The surface this binder covers is mostly helical, with basic side chains set around a stretch of proline, glycine and aromatic residues. It belongs to an HTH araC/xylS-type domain-containing protein from Flavobacterium kingsejongi.

The target sequence: MKMYNIPLTGNQLDNEQIVSYIHQNIYTPKQVQIKAVAEHFNIAPTYFSAYFKKNFAITYRDYINKLRIQLIEKRIANDQLTIKQIAYEFGFTDESHLSNYFKKRKNINPSNYKKQEEHPTV

The starting design, an 88-residue minibinder: GEENLTEEEKEVLRALRAEFIEKGELVLAMDEDDIELAFDELDFNARYSLREALKKIKSEKSRRRIYRHFMRFIKRIIKELKKIKANQ

Backbone model:
């Protein structure tokens, strides 16, 4: 137990600060890894993980994944960036990496998702 | 093989592989509700670390060699980690 801090007074982490930190750093994947977030708030990773799940009713990893997908969808719909540029913005190595990541979670690749947004089927 | 890698390429791969192993051990140690998502994030974060490391490499040939060796490594280790976790 090298660096393990728990609030001495029983004060809870500030959930608004947690969400703000995540949204400020979602484009730098290293900064939103659980170890980095826990270090930022000066607590153990396992404590942060348990706290997040209890207070947000969702695991930290699931939250980050859903947030990243939501932001990617918005970038595609905004049509200001190519899929390659979006991949780079979110820290993917290339367009193929983003496409595989996106397809696994949305069951459609980004290009076809863009077509659905332009020509939605009923 | 690796016998054709420069010392710079070997040092980069060593650092990437060590970081990946450490994070993989965390996945095994943590109680995960969605283990497939945990492995997907492990892969995503490894690829991000690779991207950042390759920014420092001037030679395209060196970047391709580092990329190829590291991607093969993480694919193999994730497959083994999934087997270990499935038996827990």
């Amino acid at each position: 137990m090298k660096m393990y801090n728990i609030p001495l007074t029983g004060n809870q982490l500030d959930n608004e600060q947690i969400v703000s930190y995540i949204h400020q750093n979602i484009y730098t994947p290293k900064q939103v890894q659980i170890k980095a977030v826990a270090e930022h708030f000066n607590i153990a990773p396992t404590y942060f993980s348990a706290y997040f799940k209890k207070n947000f009713a969702i695991t930290y990893r699931d939250y980050i994944n859903k947030l990243r997908i939501q932001l990617i969808e918005k970038r595609i719909a905004n049509d200001q960036l190519t899929i390659k540029q979006i991949a780079y913005e979110f820290g993917f190595t290339d367009e193929s990496h983003l496409s595989n990541y996106f397809k696994k979670r949305k069951n459609i690749n980004p290009s076809n998702y863009k077509k659905q947004e332009e020509h939605p089927t009923v | 093989g690796e016998e054709n890698l420069t010392e710079e390429e070997k040092e980069v791969l060593r650092a990437l592989r060590a970081e990946f192993i450490e994070k993989g051990e965390l996945v095994l140690a943590m109680d995960e509700d969605d283990i497939e998502l945990a492995f997907d994030e492990l892969d995503f974060n490894a690829r991000y670390s690779l991207r950042e490391a390759l920014k420092k490499i001037k030679s395209e040939k060196s970047r391709r060699r580092i990329y190829r060796h590291f991607m093969r490594f993480i694919k193999r280790i994730i497959k083994e980690l999934k087997k270990i976790k499935a038996n827990q």

Every structure and outcome here is a computed prediction, with no affinity measurement behind it.

The binder meets the target through its first helix, the following loop and, above all, its second helix. Each mutant changes the parent sequence, the best binder so far, and is compared with it.

We begin with E32→F/R51→W, and the predicted effect is strongly negative. In the parent, loop residue E32 forms a salt bridge with target R61, while R51, on the second helix, hydrogen-bonds to the backbone of target Y88 and F92. The mutant has no reliable placement on the target. Aromatic rings probably cannot reproduce those polar contacts, though either substitution could be responsible.

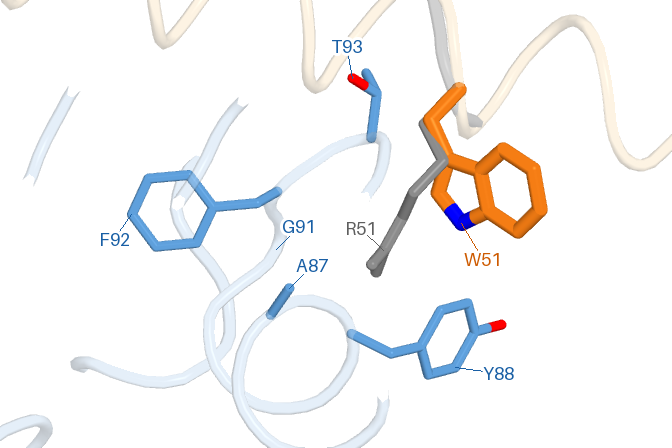
R51→W overlaid on the parent's pose near target Y88, G91 and F92, with the old side chain gray, the new one orange and target residues blue. Dashes in these pictures mark polar contacts in a single prediction; the text follows the consensus of the predictions, so the two can differ.

For M30→R/Y67→H, the predicted effect is also strongly negative. The binder's loop methionine rests against target I34 and T46, whereas its Y67, on the third helix, makes no lasting contact. No convincing complex emerges. Arginine may suit that partly nonpolar spot poorly, or histidine may disturb the binder's own fold.

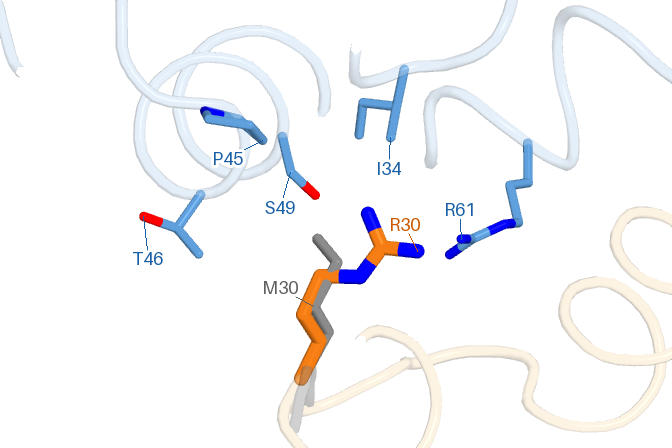
M30→R overlaid on the parent's pose, near target I34 and T46.

D40→E/N45→Y, both on the second helix, has a large positive predicted effect. The longer acid keeps the salt bridges to target K104 and R105. Tyrosine gives up asparagine's hydrogen bond to target Q33 but packs against both Q33 and P29. Nearby, binder E41 trades its salt bridge with target R68 for one with R61, and binder D34 comes close to the like-charged target D62. A ring against proline is a plausible gain, but the two substitutions share the credit. This becomes the parent sequence.

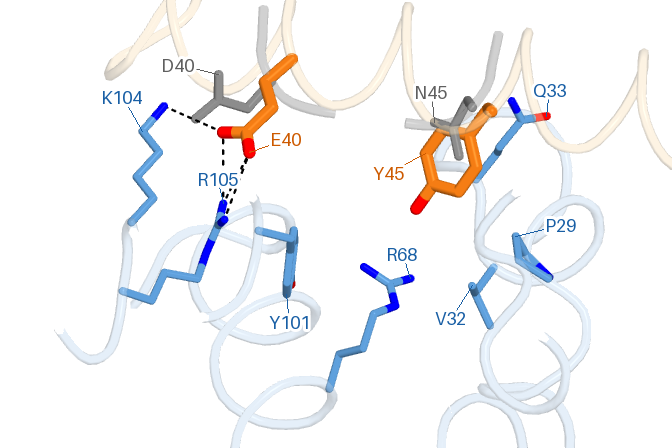
N45→Y and D40→E, with target P29, Q33, K104 and R105.

With L37→I/R51→K, the predicted effect is sharply negative. Binder L37, on the second helix, lies against target R61 and D62, and R51 holds the backbone of target Y88 and F92. Conservative as the changes look, the model cannot place this mutant confidently. Isoleucine branches closer to the backbone, and lysine lacks arginine's broad array of hydrogen-bond donors; either might matter.

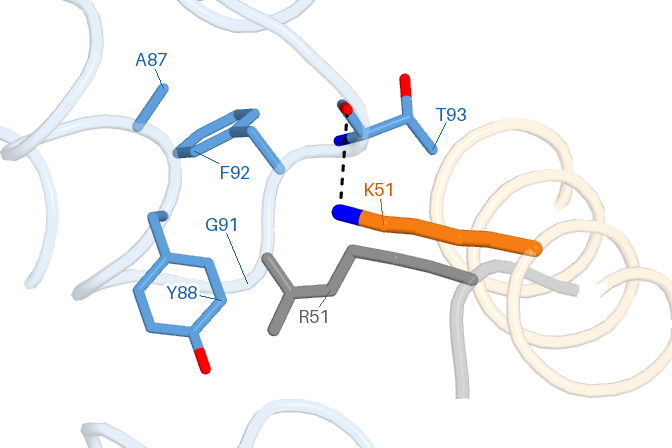
R51→K, with target Y88, G91 and F92.

E41→N/Y48→V likewise gives a large negative predicted effect. In the parent's second helix, E41 pairs with target R61 and hydrogen-bonds to N65, and Y48 covers target P29, K30 and G91. The mutant's pose is uncertain, perhaps because both replacements are shorter and one also removes a charge.

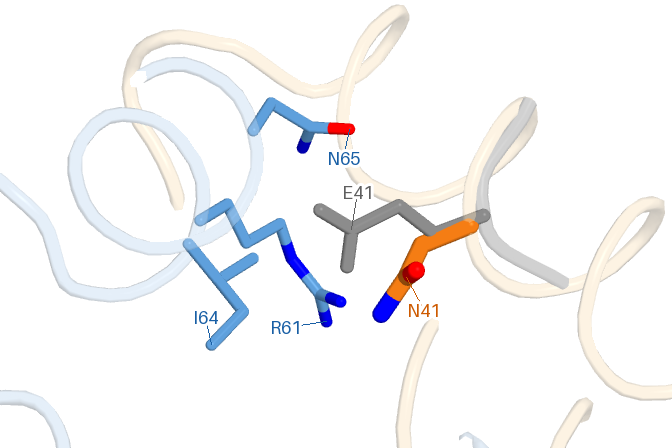
E41→N overlaid on the parent's pose, near target R61 and N65.

Next comes L37→D/Y45→N, whose predicted effect is negative. The new aspartate finds a salt bridge to target K104, but it abandons leucine's packing and sits near the like-charged target D62. Asparagine recovers the hydrogen bond to target Q33 and loses P29. Contacts to target I34 and P45 disappear too, suggesting that the added polar bonds do not repay the lost packing.

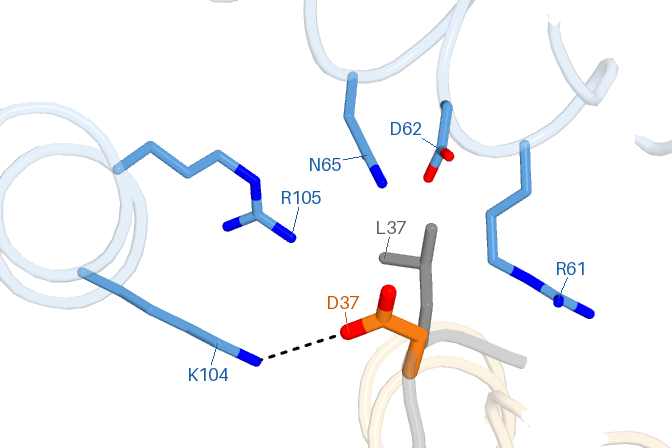
L37→D, with target R61, D62 and K104.

The predicted effect of E19→S/E40→L is strongly negative. Binder E19, on the first helix, only grazes target K30, but E40 bridges target K104 and R105. No dependable pose remains. Leucine cannot pair with those charges, which makes it the likelier culprit.

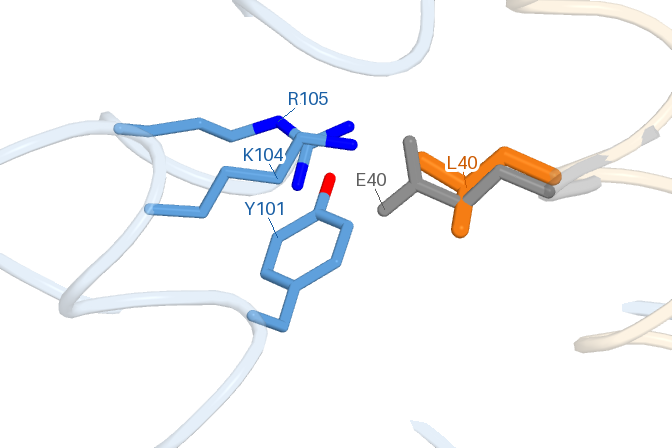
E40→L overlaid on the parent's pose, near target K104 and R105.

V27→I/E41→K also comes out heavily negative in the prediction. Binder V27, on the first helix, has only a glancing contact with target R61, the salt-bridge partner of binder E41. The mutant finds no clear position, and a lysine facing that arginine would be expected to repel it.

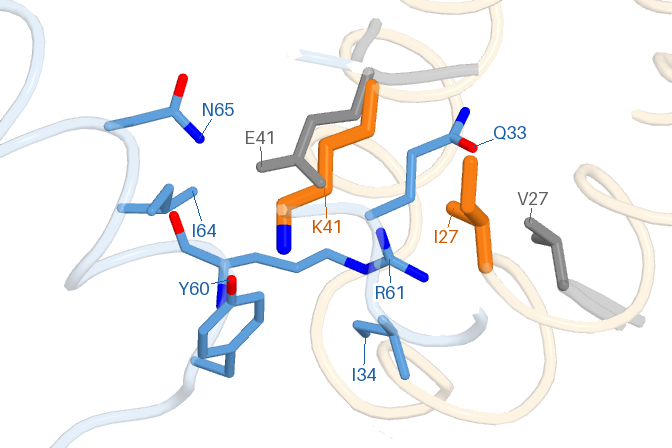
E41→K and V27→I overlaid on the parent's pose, near target R61 and N65.

For M30→F/E40→D, the predicted effect is negative by a wide margin. Phenylalanine keeps methionine's contacts with target I34 and T46 and adds P45, while aspartate still bridges target K104 and R105. Binder L26 loses target P45, however, and binder E41 loses its hydrogen bond to target N65. These modest shifts do not readily explain so large a drop.

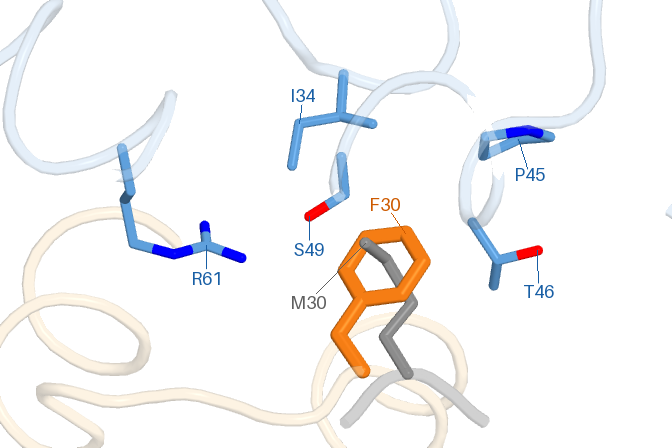
M30→F, with target I34, P45 and T46.

Two first-helix substitutions, E19→Q/L26→F, have a strongly negative predicted effect. The parent's E19 just brushes target K30, and its L26 rests on target P45. The mutant cannot be placed with confidence. The ring may be too bulky there, or the lost charge may matter more than its light contact suggests.

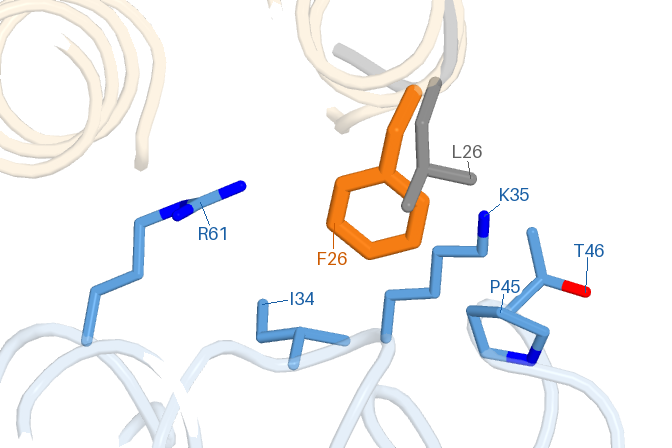
L26→F overlaid on the parent's pose, near target K35 and P45.

With E22→R/E41→A, we again get a large negative predicted effect. Binder E22, on the first helix, pairs with target K35, as binder E41 does with target R61. One charge is reversed and the other removed, which plausibly accounts for the absence of a credible complex.

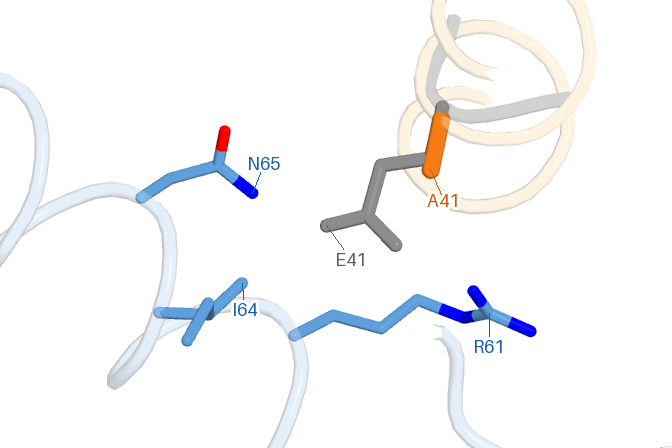
E41→A overlaid on the parent's pose, near target R61 and N65.

E32→D/E40→M is strongly negative in its predicted effect. The parent's two glutamates reach target R61 and the target's K104 and R105, respectively, and the mutant has no reliable pose. Aspartate preserves its charge while methionine does not, so suspicion falls mainly on position 40.

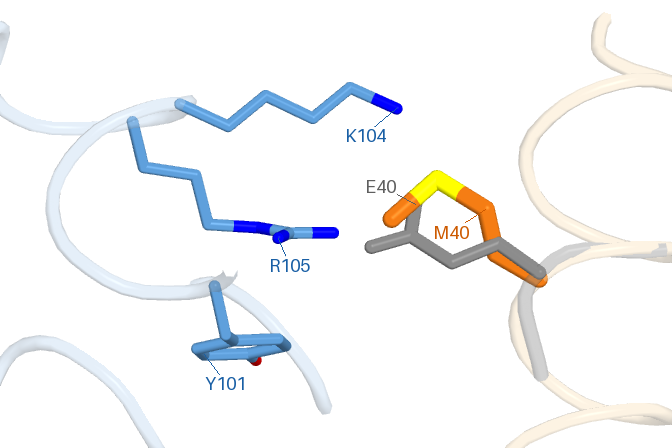
E40→M overlaid on the parent's pose, near target K104 and R105.

For E32→D/Y45→D, the predicted effect is negative, though less severe. Binder D32 keeps the salt bridge to target R61, while D45 touches target Q33 but misses P29. Both mutants that remove this tyrosine lose the proline contact and fall behind, which suggests that the ring is useful.

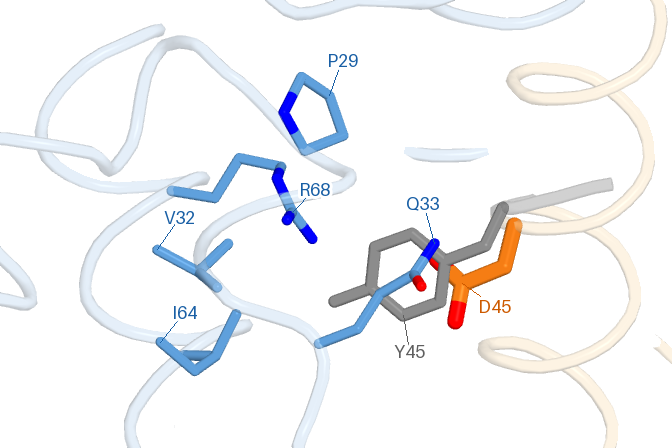
Y45→D, with target P29 and Q33.

E19→D/F44→H brings a large negative predicted effect. Binder E19 is peripheral, but F44, in the middle of the second helix, nestles among target P29, R68, G91, F92 and H97. No trustworthy pose is found. The smaller, more polar histidine probably fills that site poorly.

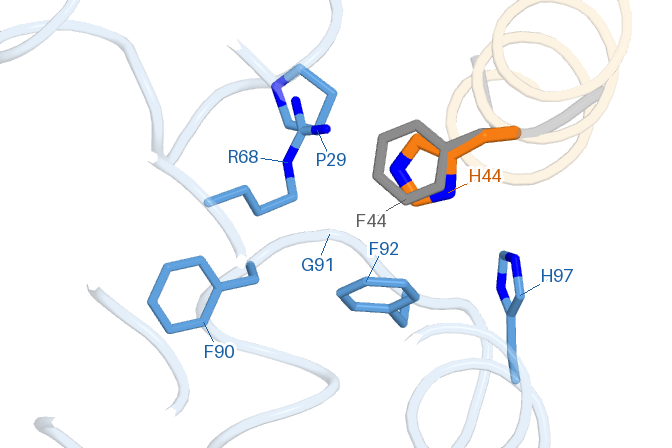
F44→H overlaid on the parent's pose, near target P29, R68, F92 and H97.

In the loop, M30→F/D33→L has a strongly negative predicted effect. The parent's M30 contacts target I34 and T46, and its D33 pairs with target K53 and leans on T59. This mutant's placement is unresolved. The earlier phenylalanine mutant did retain a pose, so losing the acid may add to the damage.

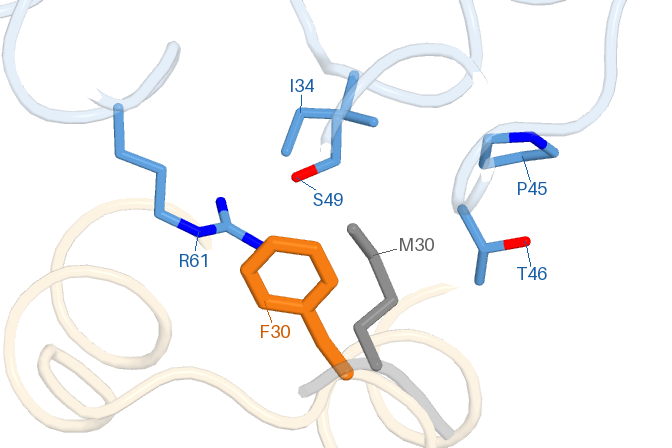
M30→F overlaid on the parent's pose, near target I34, P45 and T46.

With K23→Q/E32→D, the predicted effect is positive. On the first helix, glutamine still packs against target Q33, though without lysine's hydrogen bond. Binder D32 retains target R61, and binder Y48 gains a contact with target T28. Removing a positive charge near target K35 may help, but neither substitution is tested alone. Both are carried into the new parent sequence.

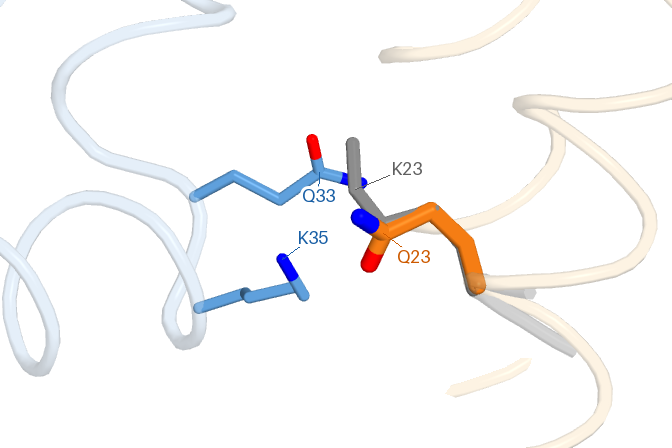
K23→Q, with target Q33 and K35.

Reversing two charges with D33→K/R47→E makes the predicted effect strongly negative. Binder D33 pairs with target K53, and R47, on the second helix, hydrogen-bonds to target T93 and lies against H97. The model offers no firm pose. Lysine would likely repel target K53, and glutamate cannot donate hydrogen bonds as arginine does.

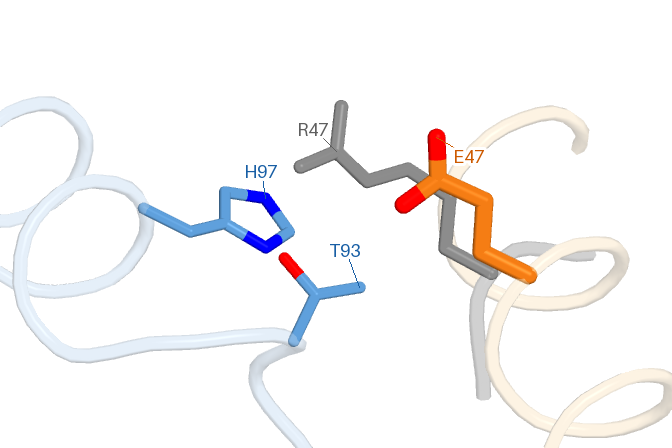
R47→E, with target T93 and H97.

For E41→L/F44→I, the predicted effect is large and negative. The parent's E41 engages target R61 and N65, and its F44 sits among target P29, R68, F92 and H97. No convincing arrangement survives, presumably because leucine lacks the charge and isoleucine lacks the ring's broad face.

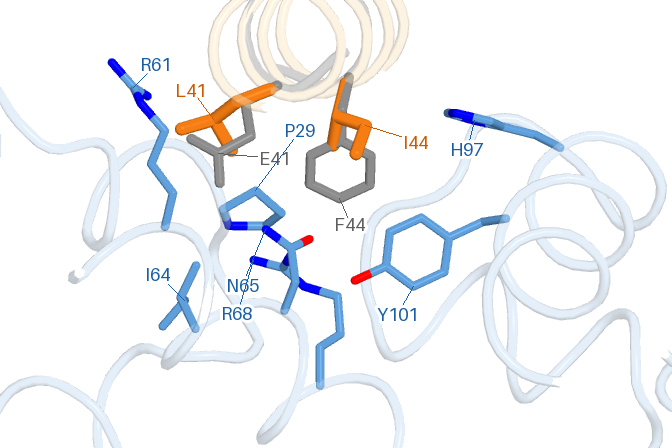
F44→I and E41→L overlaid on the parent's pose, near target P29, R61, N65 and H97.

The best design overall therefore carries K23→Q/E32→D/D40→E/N45→Y. Its modelled interface is confident, and the predicted effect relative to the start is strongly positive.

Its sequence: GEENLTEEEKEVLRALRAEFIEQGELVLAMDDDDIELAFEELDFYARYSLREALKKIKSEKSRRRIYRHFMRFIKRIIKELKKIKANQ

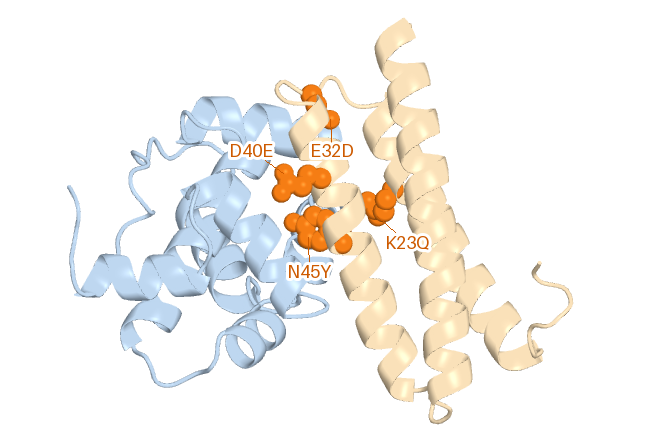
The final complex, with the target pale blue, the binder pale orange and the side chains that differ from the start as orange spheres.

So what does this target want? Since substitutions come in pairs, the lessons for single positions are inferences. The predictions favor aromatic residues on the binder's second helix: F44 against target F92 and H97, with Y45 and Y48 joining it around target P29. They favor arginine at 47 for target T93, and at 51 for the backbone of target Y88 and F92.

Around that center, they favor binder acids facing the target's bases: E22 for K35, D32 and E41 for R61, D33 for K53, and E40 for K104 and R105. Flexible nonpolar side chains suit binder positions 26, 30 and 37, and neutral glutamine suits 23. The changes they disfavor are neutralizing or reversing those acids, shrinking the aromatics, replacing the arginines, and putting bulky rings at 26 or 30.